# Designing a minibinder against an Activator of Hsp90 ATPase homolog 1-like protein

The target is an Activator of Hsp90 ATPase homolog 1-like protein from Bacteroidota.

Target sequence: METLNFTIQINATPEKVWNSLWDVENYKIWTNPFCNGSYYKTDNFTEGSKIHLLTPSGEGMYSVLETVKENAFLAFKHLGDIKNFEEMPIVGESGTWTGAMETYALNEIENGTELIVNVDTLESYVGFMKKTFPLALNELKRISEN

Starting binder: QTIEELSSMLSPQHAGEYFMQALRKAVEYLRENGIGPDDFTIEEFRRILYKVKGYDPEEDPDVFSPEVVEILYRIARLLLAQ

A model of the two together, with the target as the first chain:
């Protein structure tokens, strides 16, 4: 497992970028390069809450919101797979993702926000992530700056 | 091995449905051209995956890793054998 780092500068406030990242409708927009219609479900967008990161086909991951510092930092701790809208047991190859981290750090800079993303990635998906994350972050920049 | 077992070997973190969509487009391409389950190599299939996603395999050779291509190739042959 490898940790990938992505950095982008966005000409918008950390509050605006935070809203673009995590507003339910905005999330669908900037994550579209990964999968059309990807979305999330959680009862509370707060530290310690469980979150489902989903596609319309019912595939995805269930995770914990490990850290939530509004307008500044979010960490997902991934737990396991979702298949057919159901959380799968953490066994065998499904367990290879357990404890993988995905973090979003927003730092205020002179004319906007520096976003730093760190994502633990299985080696088989490194090339995919290196191609698609920048596309998604460019969408995030676009919606944040308009 | 079943299609469900093979598809479950793909990671869901932002990637699983992406690869399945690419697979479906590749199978559609193969069917439209009358290509059967034994009529293409794994390297030919890899290039079809890049074609249907509009990527250049020489510029981005790692988008479809060898492990992912192997899984999708096996699923494609099963789908075409139906």
């Amino acid at each position: 497992m490898e940790t990938l780092n992505f950095t982008i500068q966005i000409n918008a406030t950390p509050e605006k970028v935070w809203n673009s990242l995590w507003d339910v409708e905005n999330y669908k927009i900037w994550t579209n390069p990964f999968c059309n219609g990807s979305y999330y479900k959680t009862d509370n967008f707060t530290e310690g809450s469980k979150i489902h990161l989903l596609t319309p086909s019912g595939e995805g991951m269930y995770s914990v919101l490990e850290t939530v510092k509004e307008n500044a930092f979010l960490a997902f701790k991934h737990l396991g797979d979702i298949k057919n809208f159901e959380e799968m047991p953490i066994v065998g190859e499904s367990g290879t993702w357990t404890g993988a981290m995905e973090t979003y750090a927003l730092n205020e800079i002179e004319n906007g926000t520096e976003l730093i993303v760190n994502v633990d990635t299985l080696e088989s998906y490194v090339g995919f992530m290196k191609k698609t994350f920048p596309l998604a972050l460019n969408e995030l920049k676009r919606i944040s700056e308009n | 091995q079943t299609i469900e077992e093979l598809s479950s070997m793909l990671s869901p973190q932002h990637a699983g449905e992406y690869f399945m969509q690419a697979l479906r487009k590749a199978v559609e391409y193969l069917r439209e051209n009358g290509i059967g389950p034994d009529d293409f190599t794994i390297e030919e299939f890899r290039r079809i995956l890049y074609k249907v996603k509009g990527y250049d395999p020489e510029e981005d050779p790692d988008v479809f890793s060898p492990e992912v291509v192997e899984i999708l190739y096996r699923i494609a042959r099963l789908l075409l054998a139906q």

All structures and outcomes here are computed predictions, untested by experiment.

## Step 1: E to H at position 17, Q to R at 21, Y to L at 55, V to A at 68

What happens when these four binder positions change together? Computed binding falls sharply, and the baseline stays.

In the baseline, helical E17 hydrogen-bonds to target S57 and rests against C35 and T55, while Q21 only grazes C35. Loop residue Y55 lies against target K131, and helical V68 against Y125. The smaller L55 and A68 may cover less surface, but the variant cannot be placed reliably, and no single edit can be blamed.

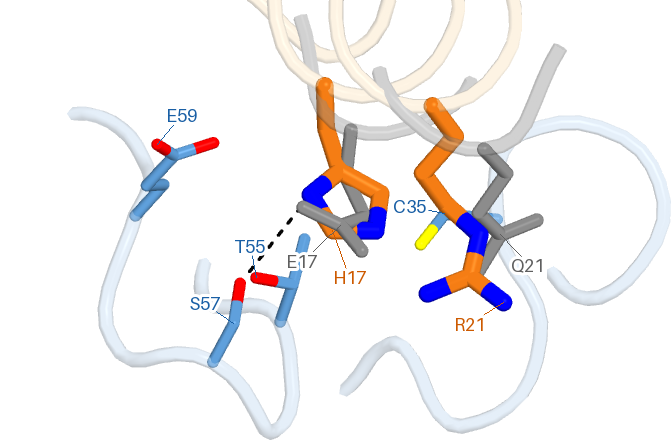
Binder positions 17 (E to H) and 21 (Q to R) with target C35, T55, S57 and E59, with old side chains gray, new ones orange and the target blue. Only one of the repeated predictions is pictured each time, with dashes for its possible hydrogen bonds; the discussion ignores those that don't recur across predictions.

## Step 2: L to F at position 10, Q to M at 13, F to S at 19, D to R at 60

How does this combination fare? It is predicted to bind much more weakly and is dropped.

Helical L10 only brushes the target, but loop residue Q13 hydrogen-bonds to target E102, helical F19 meets target Y125 and F128, and loop residue D60 forms a salt bridge with target K131. The edits remove a polar group and an aromatic ring, and reverse a charge. Any could matter, and the variant's position is uncertain.

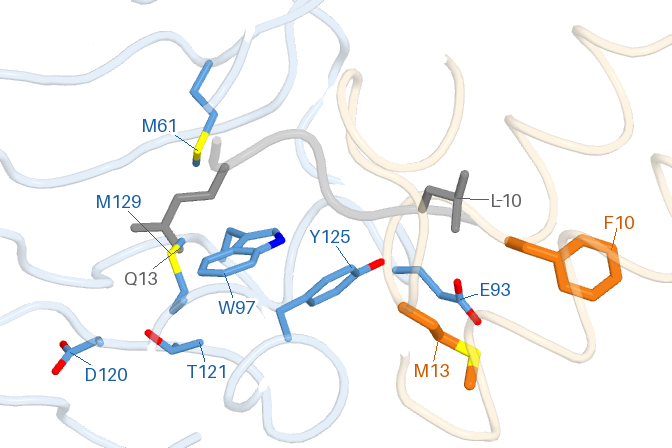
Binder positions 13 (Q to M) and 10 (L to F), overlaid on the earlier pose, with target M61, W97 and Y125.

## Step 3: A to S at position 15, Y to H at 18, Y to F at 55, S to R at 65

What do these edits do? They are expected to reduce affinity, so the baseline holds.

In the binder's second helix, A15 touches target Y125 and F128, and Y18 touches F128. More polar replacements may suit those rings poorly. In the loop, Y55, beside target K131, loses its hydroxyl, and bulky R replaces S65, which hydrogen-bonds to the backbone of target S124. With no dependable model of the new complex, these remain possibilities.

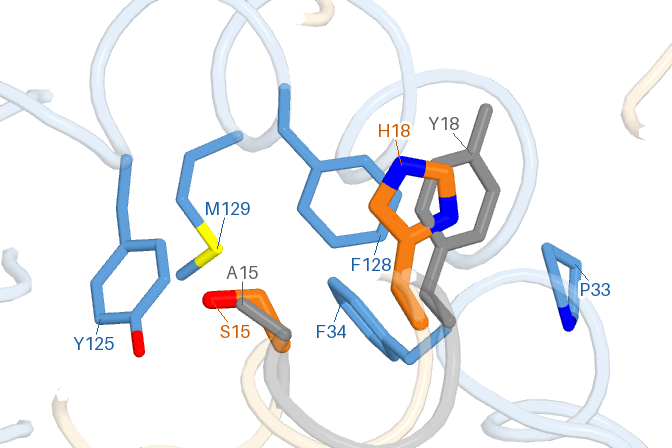
Binder positions 18 (Y to H) and 15 (A to S) with target F34, Y125 and F128.

## Step 4: L to F at position 10, Q to R at 21, E to W at 67, V to L at 68

What comes of enlarging these helical side chains? Predicted affinity drops steeply, and none is kept.

Binder L10 and Q21 make only glancing contact, whereas E67 hydrogen-bonds to target S124 and V68 leans on Y125. Crowding is plausible, but the variant finds no convincing placement that would show it.

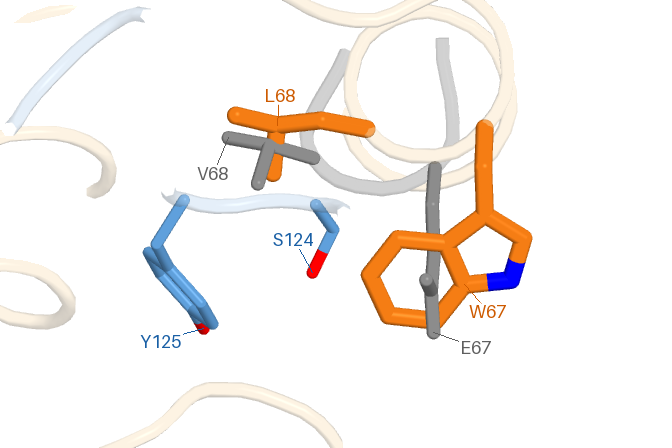
Binder positions 67 (E to W) and 68 (V to L) with target S124 and Y125.

## Step 5: S to D at position 8

Does a negative charge in the first helix matter? Computed binding is essentially unchanged, and S8 stays.

Binder S8 grazes target K83, and D8 forms a salt bridge with it. The attraction may only repay the cost of drawing both charges away from water.

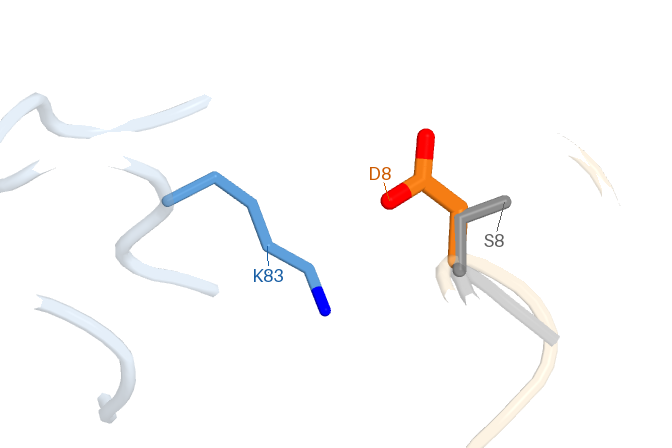
Binder position 8 (S to D) with target K83.

## Step 6: L to A at position 23

What follows from trimming this side chain in the second helix? The design is predicted to bind more tightly and becomes the baseline.

Neither L23 nor A23 keeps in contact with the target. Elsewhere, binder Q13 gains a hydrogen bond to the backbone of target D120. The smaller residue may let the binder settle differently, though the contacts do not establish this.

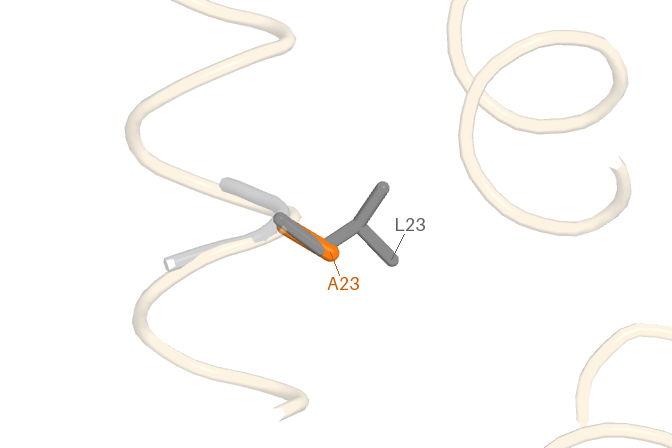
Binder position 23 (L to A), with no target residue close enough to draw.

## Step 7: Q to E at position 13

How does the loop take an acid in place of an amide? Computed binding goes down, and Q13 remains.

Binder Q13 hydrogen-bonds to the backbone of target D120 and L122. E13 gives this up and lies against target M61, near the negative E102, so repulsion is a likely cost. Binder H14 gains contact with target S38, but E17 loses its bond to S57.

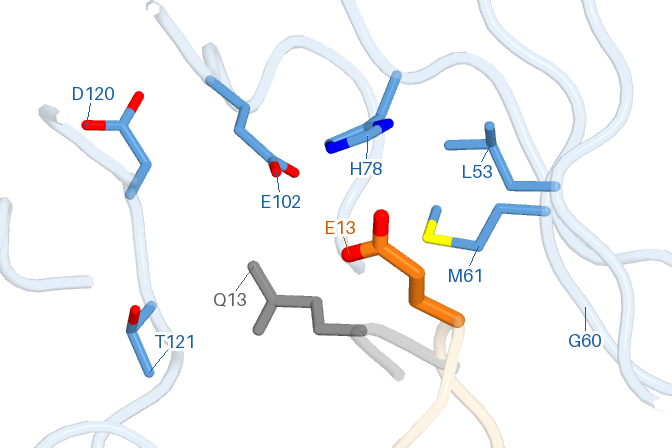
Binder position 13 (Q to E) with target M61, E102 and D120.

## Step 8: S to E at position 7

And an acid at this site in the first helix? Predicted affinity holds about level, leaving the baseline as it is.

Binder S7 has no lasting target contact, and E7 merely skims target K83, apparently too little to matter.

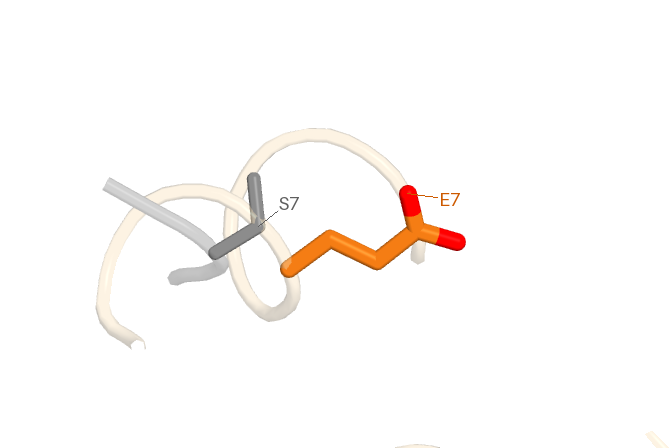
Binder position 7 (S to E), with no target residue close enough to draw.

## Step 9: P to F at position 12

What does an aromatic ring do in this loop? It is expected to enhance affinity and is carried forward.

Binder P12 touches target G60, D81 and W97. F12 keeps W97 and reaches T121, L122 and Y125, largely nonpolar company that probably suits its ring. Neighboring binder S11 moves against target D81, giving up its contact and backbone hydrogen bond with Y125.

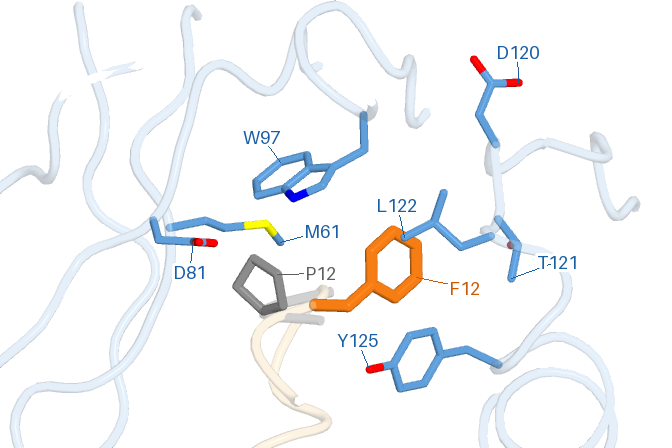
Binder position 12 (P to F) with target W97, T121, L122 and Y125.

## Step 10: Q to E at position 13

What does this edit do with F12 next door? The variant is predicted to bind more weakly and is set aside.

Binder Q13 now touches target M61 and hydrogen-bonds to H78. E13 keeps both and adds contact with L53, but again sits near target E102, which suggests repulsion. Binder F12 also trades target T121 and L122 for M129. New contacts from binder L10 and H14 apparently do not compensate.

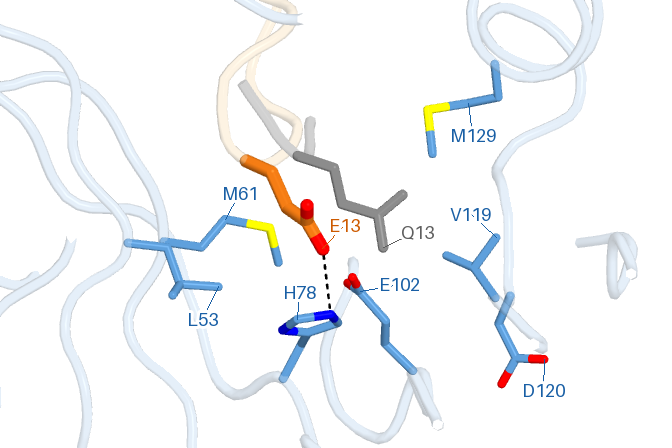
Binder position 13 (Q to E) with target L53, M61, H78 and E102.

## Step 11: K to R at position 53

Does exchanging one positive side chain for another in the third helix matter? Computed binding goes up, and R53 joins the baseline.

Neither residue holds a consistent target contact at this stage, so the contacts leave the gain unexplained.

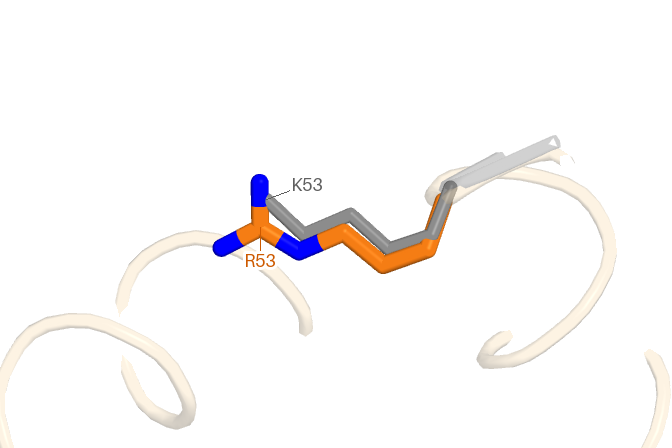
Binder position 53 (K to R), with no target residue close enough to draw.

## Step 12: F to P at position 12, Q to E at 13, E to A at 17, E to D at 58

How do these edits behave together? The design is predicted to bind more tightly, and all four enter the baseline.

The binder sits differently on the target. Where F12 touched target Y125, the restored P12 meets W97. Position 13 leaves target M61, and E13 lies along T121, L122 and Y125, hydrogen-bonding to the L122 backbone. Target E102 now bonds to binder H14, so the acid seems to have escaped its earlier repulsion.

Helical A17 touches target E59, replacing E17's contacts with C35, T55 and S57, while binder Y18 gains target F34 and C35. Loop position 58 stays off the interface. This step alone cannot divide the credit.

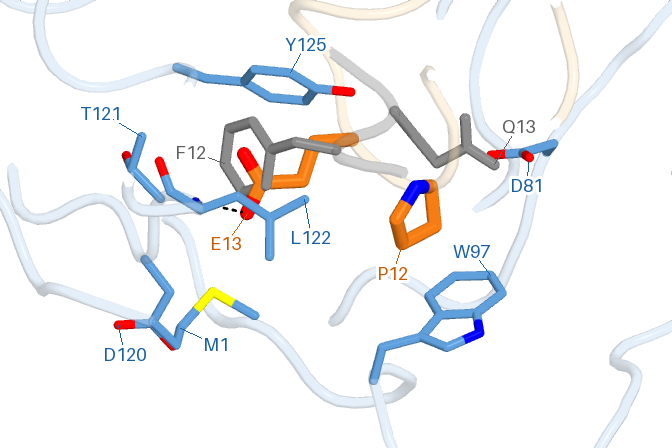
Binder positions 13 (Q to E) and 12 (F to P), with the old binder overlaid on the new pose, beside target W97, T121, L122 and Y125.

## Step 13: D to G at position 60

What if this loop side chain is removed? Computed binding plunges, and D60 is retained.

Binder D60 lies against target K131 and forms a salt bridge with it. Glycine cannot pair with that charge and may also loosen the loop. The variant has no reliable placement, but this lone edit points to D60 as an anchor.

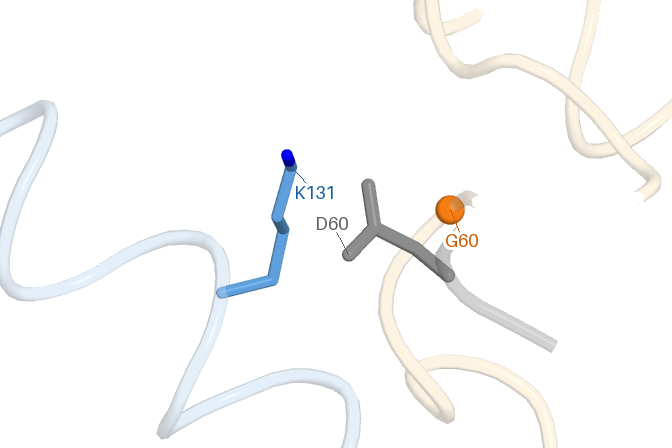
Binder position 60 (D to G), overlaid on the earlier pose, with target K131.

## Step 14: S to H at position 11

How does a polar ring fare at this loop position? It is expected to reduce affinity greatly, so S11 stays.

Binder S11 nestles against target D81 and hydrogen-bonds to it. H11 keeps the bond, spreads onto target S94, W97, L122 and Y125, and bonds to Y125 through its backbone. But binder L10 loses its own backbone bond to Y125, and E13 loses its snug contact with L122 and Y125. The larger residue seems to displace its neighbors.

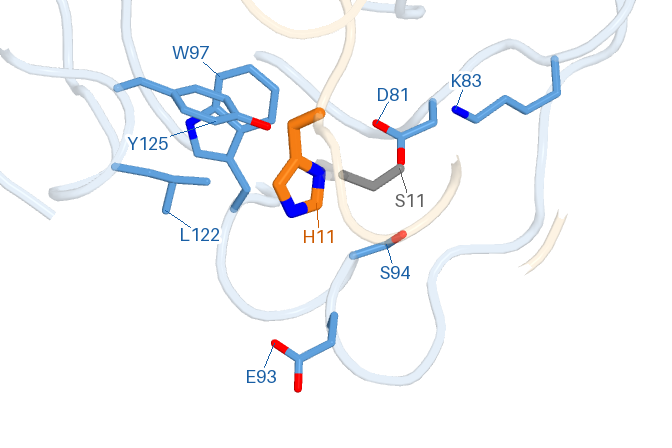
Binder position 11 (S to H) with target D81, W97, L122 and Y125.

## Step 15: S to M at position 11

What about a flexible, nonpolar side chain here? This variant is predicted to bind far more weakly and is not kept.

Binder M11 leaves target D81 for W97 and Y125, with a backbone bond to Y125. Farther away, binder D62 gains target G127, but K25 loses its bond to N36, R53 its contact with F128, and V63 its backbone bond to F128. Since H11 keeps the D81 bond and also fares badly, size is the likelier shared problem.

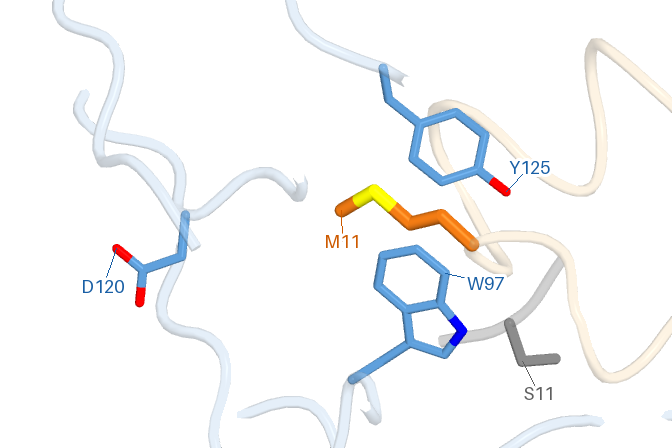
Binder position 11 (S to M), with the old binder overlaid on the new pose, beside target W97, D120 and Y125.

## Step 16: E to Q at position 13

What does restoring the amide do now? Computed binding goes down, and E13 remains.

Binder Q13 hydrogen-bonds to the backbone of target D120 and L122 and still touches T121 and Y125, though it no longer rests against L122. Binder K25 loses its bond to target N36, and F64 its contact with F128. The local contacts do not fully explain the result. Still, the preference of steps 7 and 10 is reversed, suggesting that the better residue depends on how the binder sits.

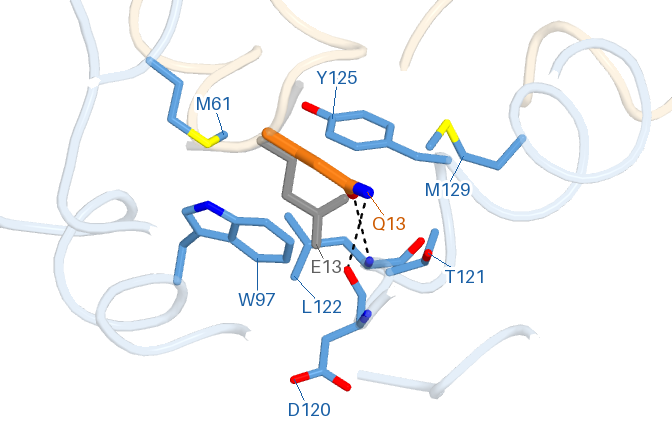
Binder position 13 (E to Q) with target D120, T121, L122 and Y125.

## The resulting design

The best design is the baseline from step 12. It carries Q to E at position 13, E to A at 17, L to A at 23, K to R at 53 and E to D at 58. It is predicted to bind far more tightly than the start, with a confidently modelled interface.

Final binder: QTIEELSSMLSPEHAGAYFMQAARKAVEYLRENGIGPDDFTIEEFRRILYKVRGYDPDEDPDVFSPEVVEILYRIARLLLAQ

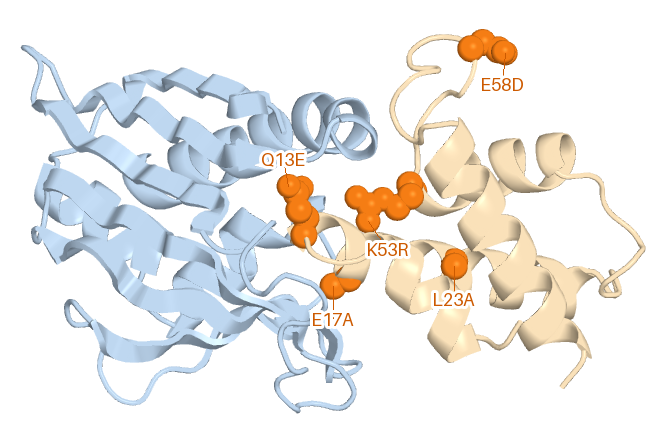
The whole final complex, with the target pale blue, the binder pale orange and side chains that differ from the start as orange spheres.

## What this target wants from a binder

The predictions favor nonpolar and aromatic cover for target Y125 and F128, supplied by binder A15, Y18, F19, V63, F64 and V68, with Y18 also reaching target F34 and C35. These roles rest on modelled contacts, as none of these positions is edited alone.

Single edits support an acid at binder position 60, paired with target K131, and a small polar residue at 11, against target D81. They also favor A at 23 and R at 53, which in the final model hydrogen-bonds to the backbone of target P33 and F34. Around these, binder P12 meets target W97, H14 bonds to H78 and E102, R24 pairs with E59, and S65 bonds to the S124 backbone.

At binder position 13, the predictions favor E when it lies along target T121, L122 and Y125, and Q when it sits near E102. They offer no clear reward for acids at 7 or 8, and they argue against bulk at 11, removing the side chain at 60, and placing an acid beside target E102.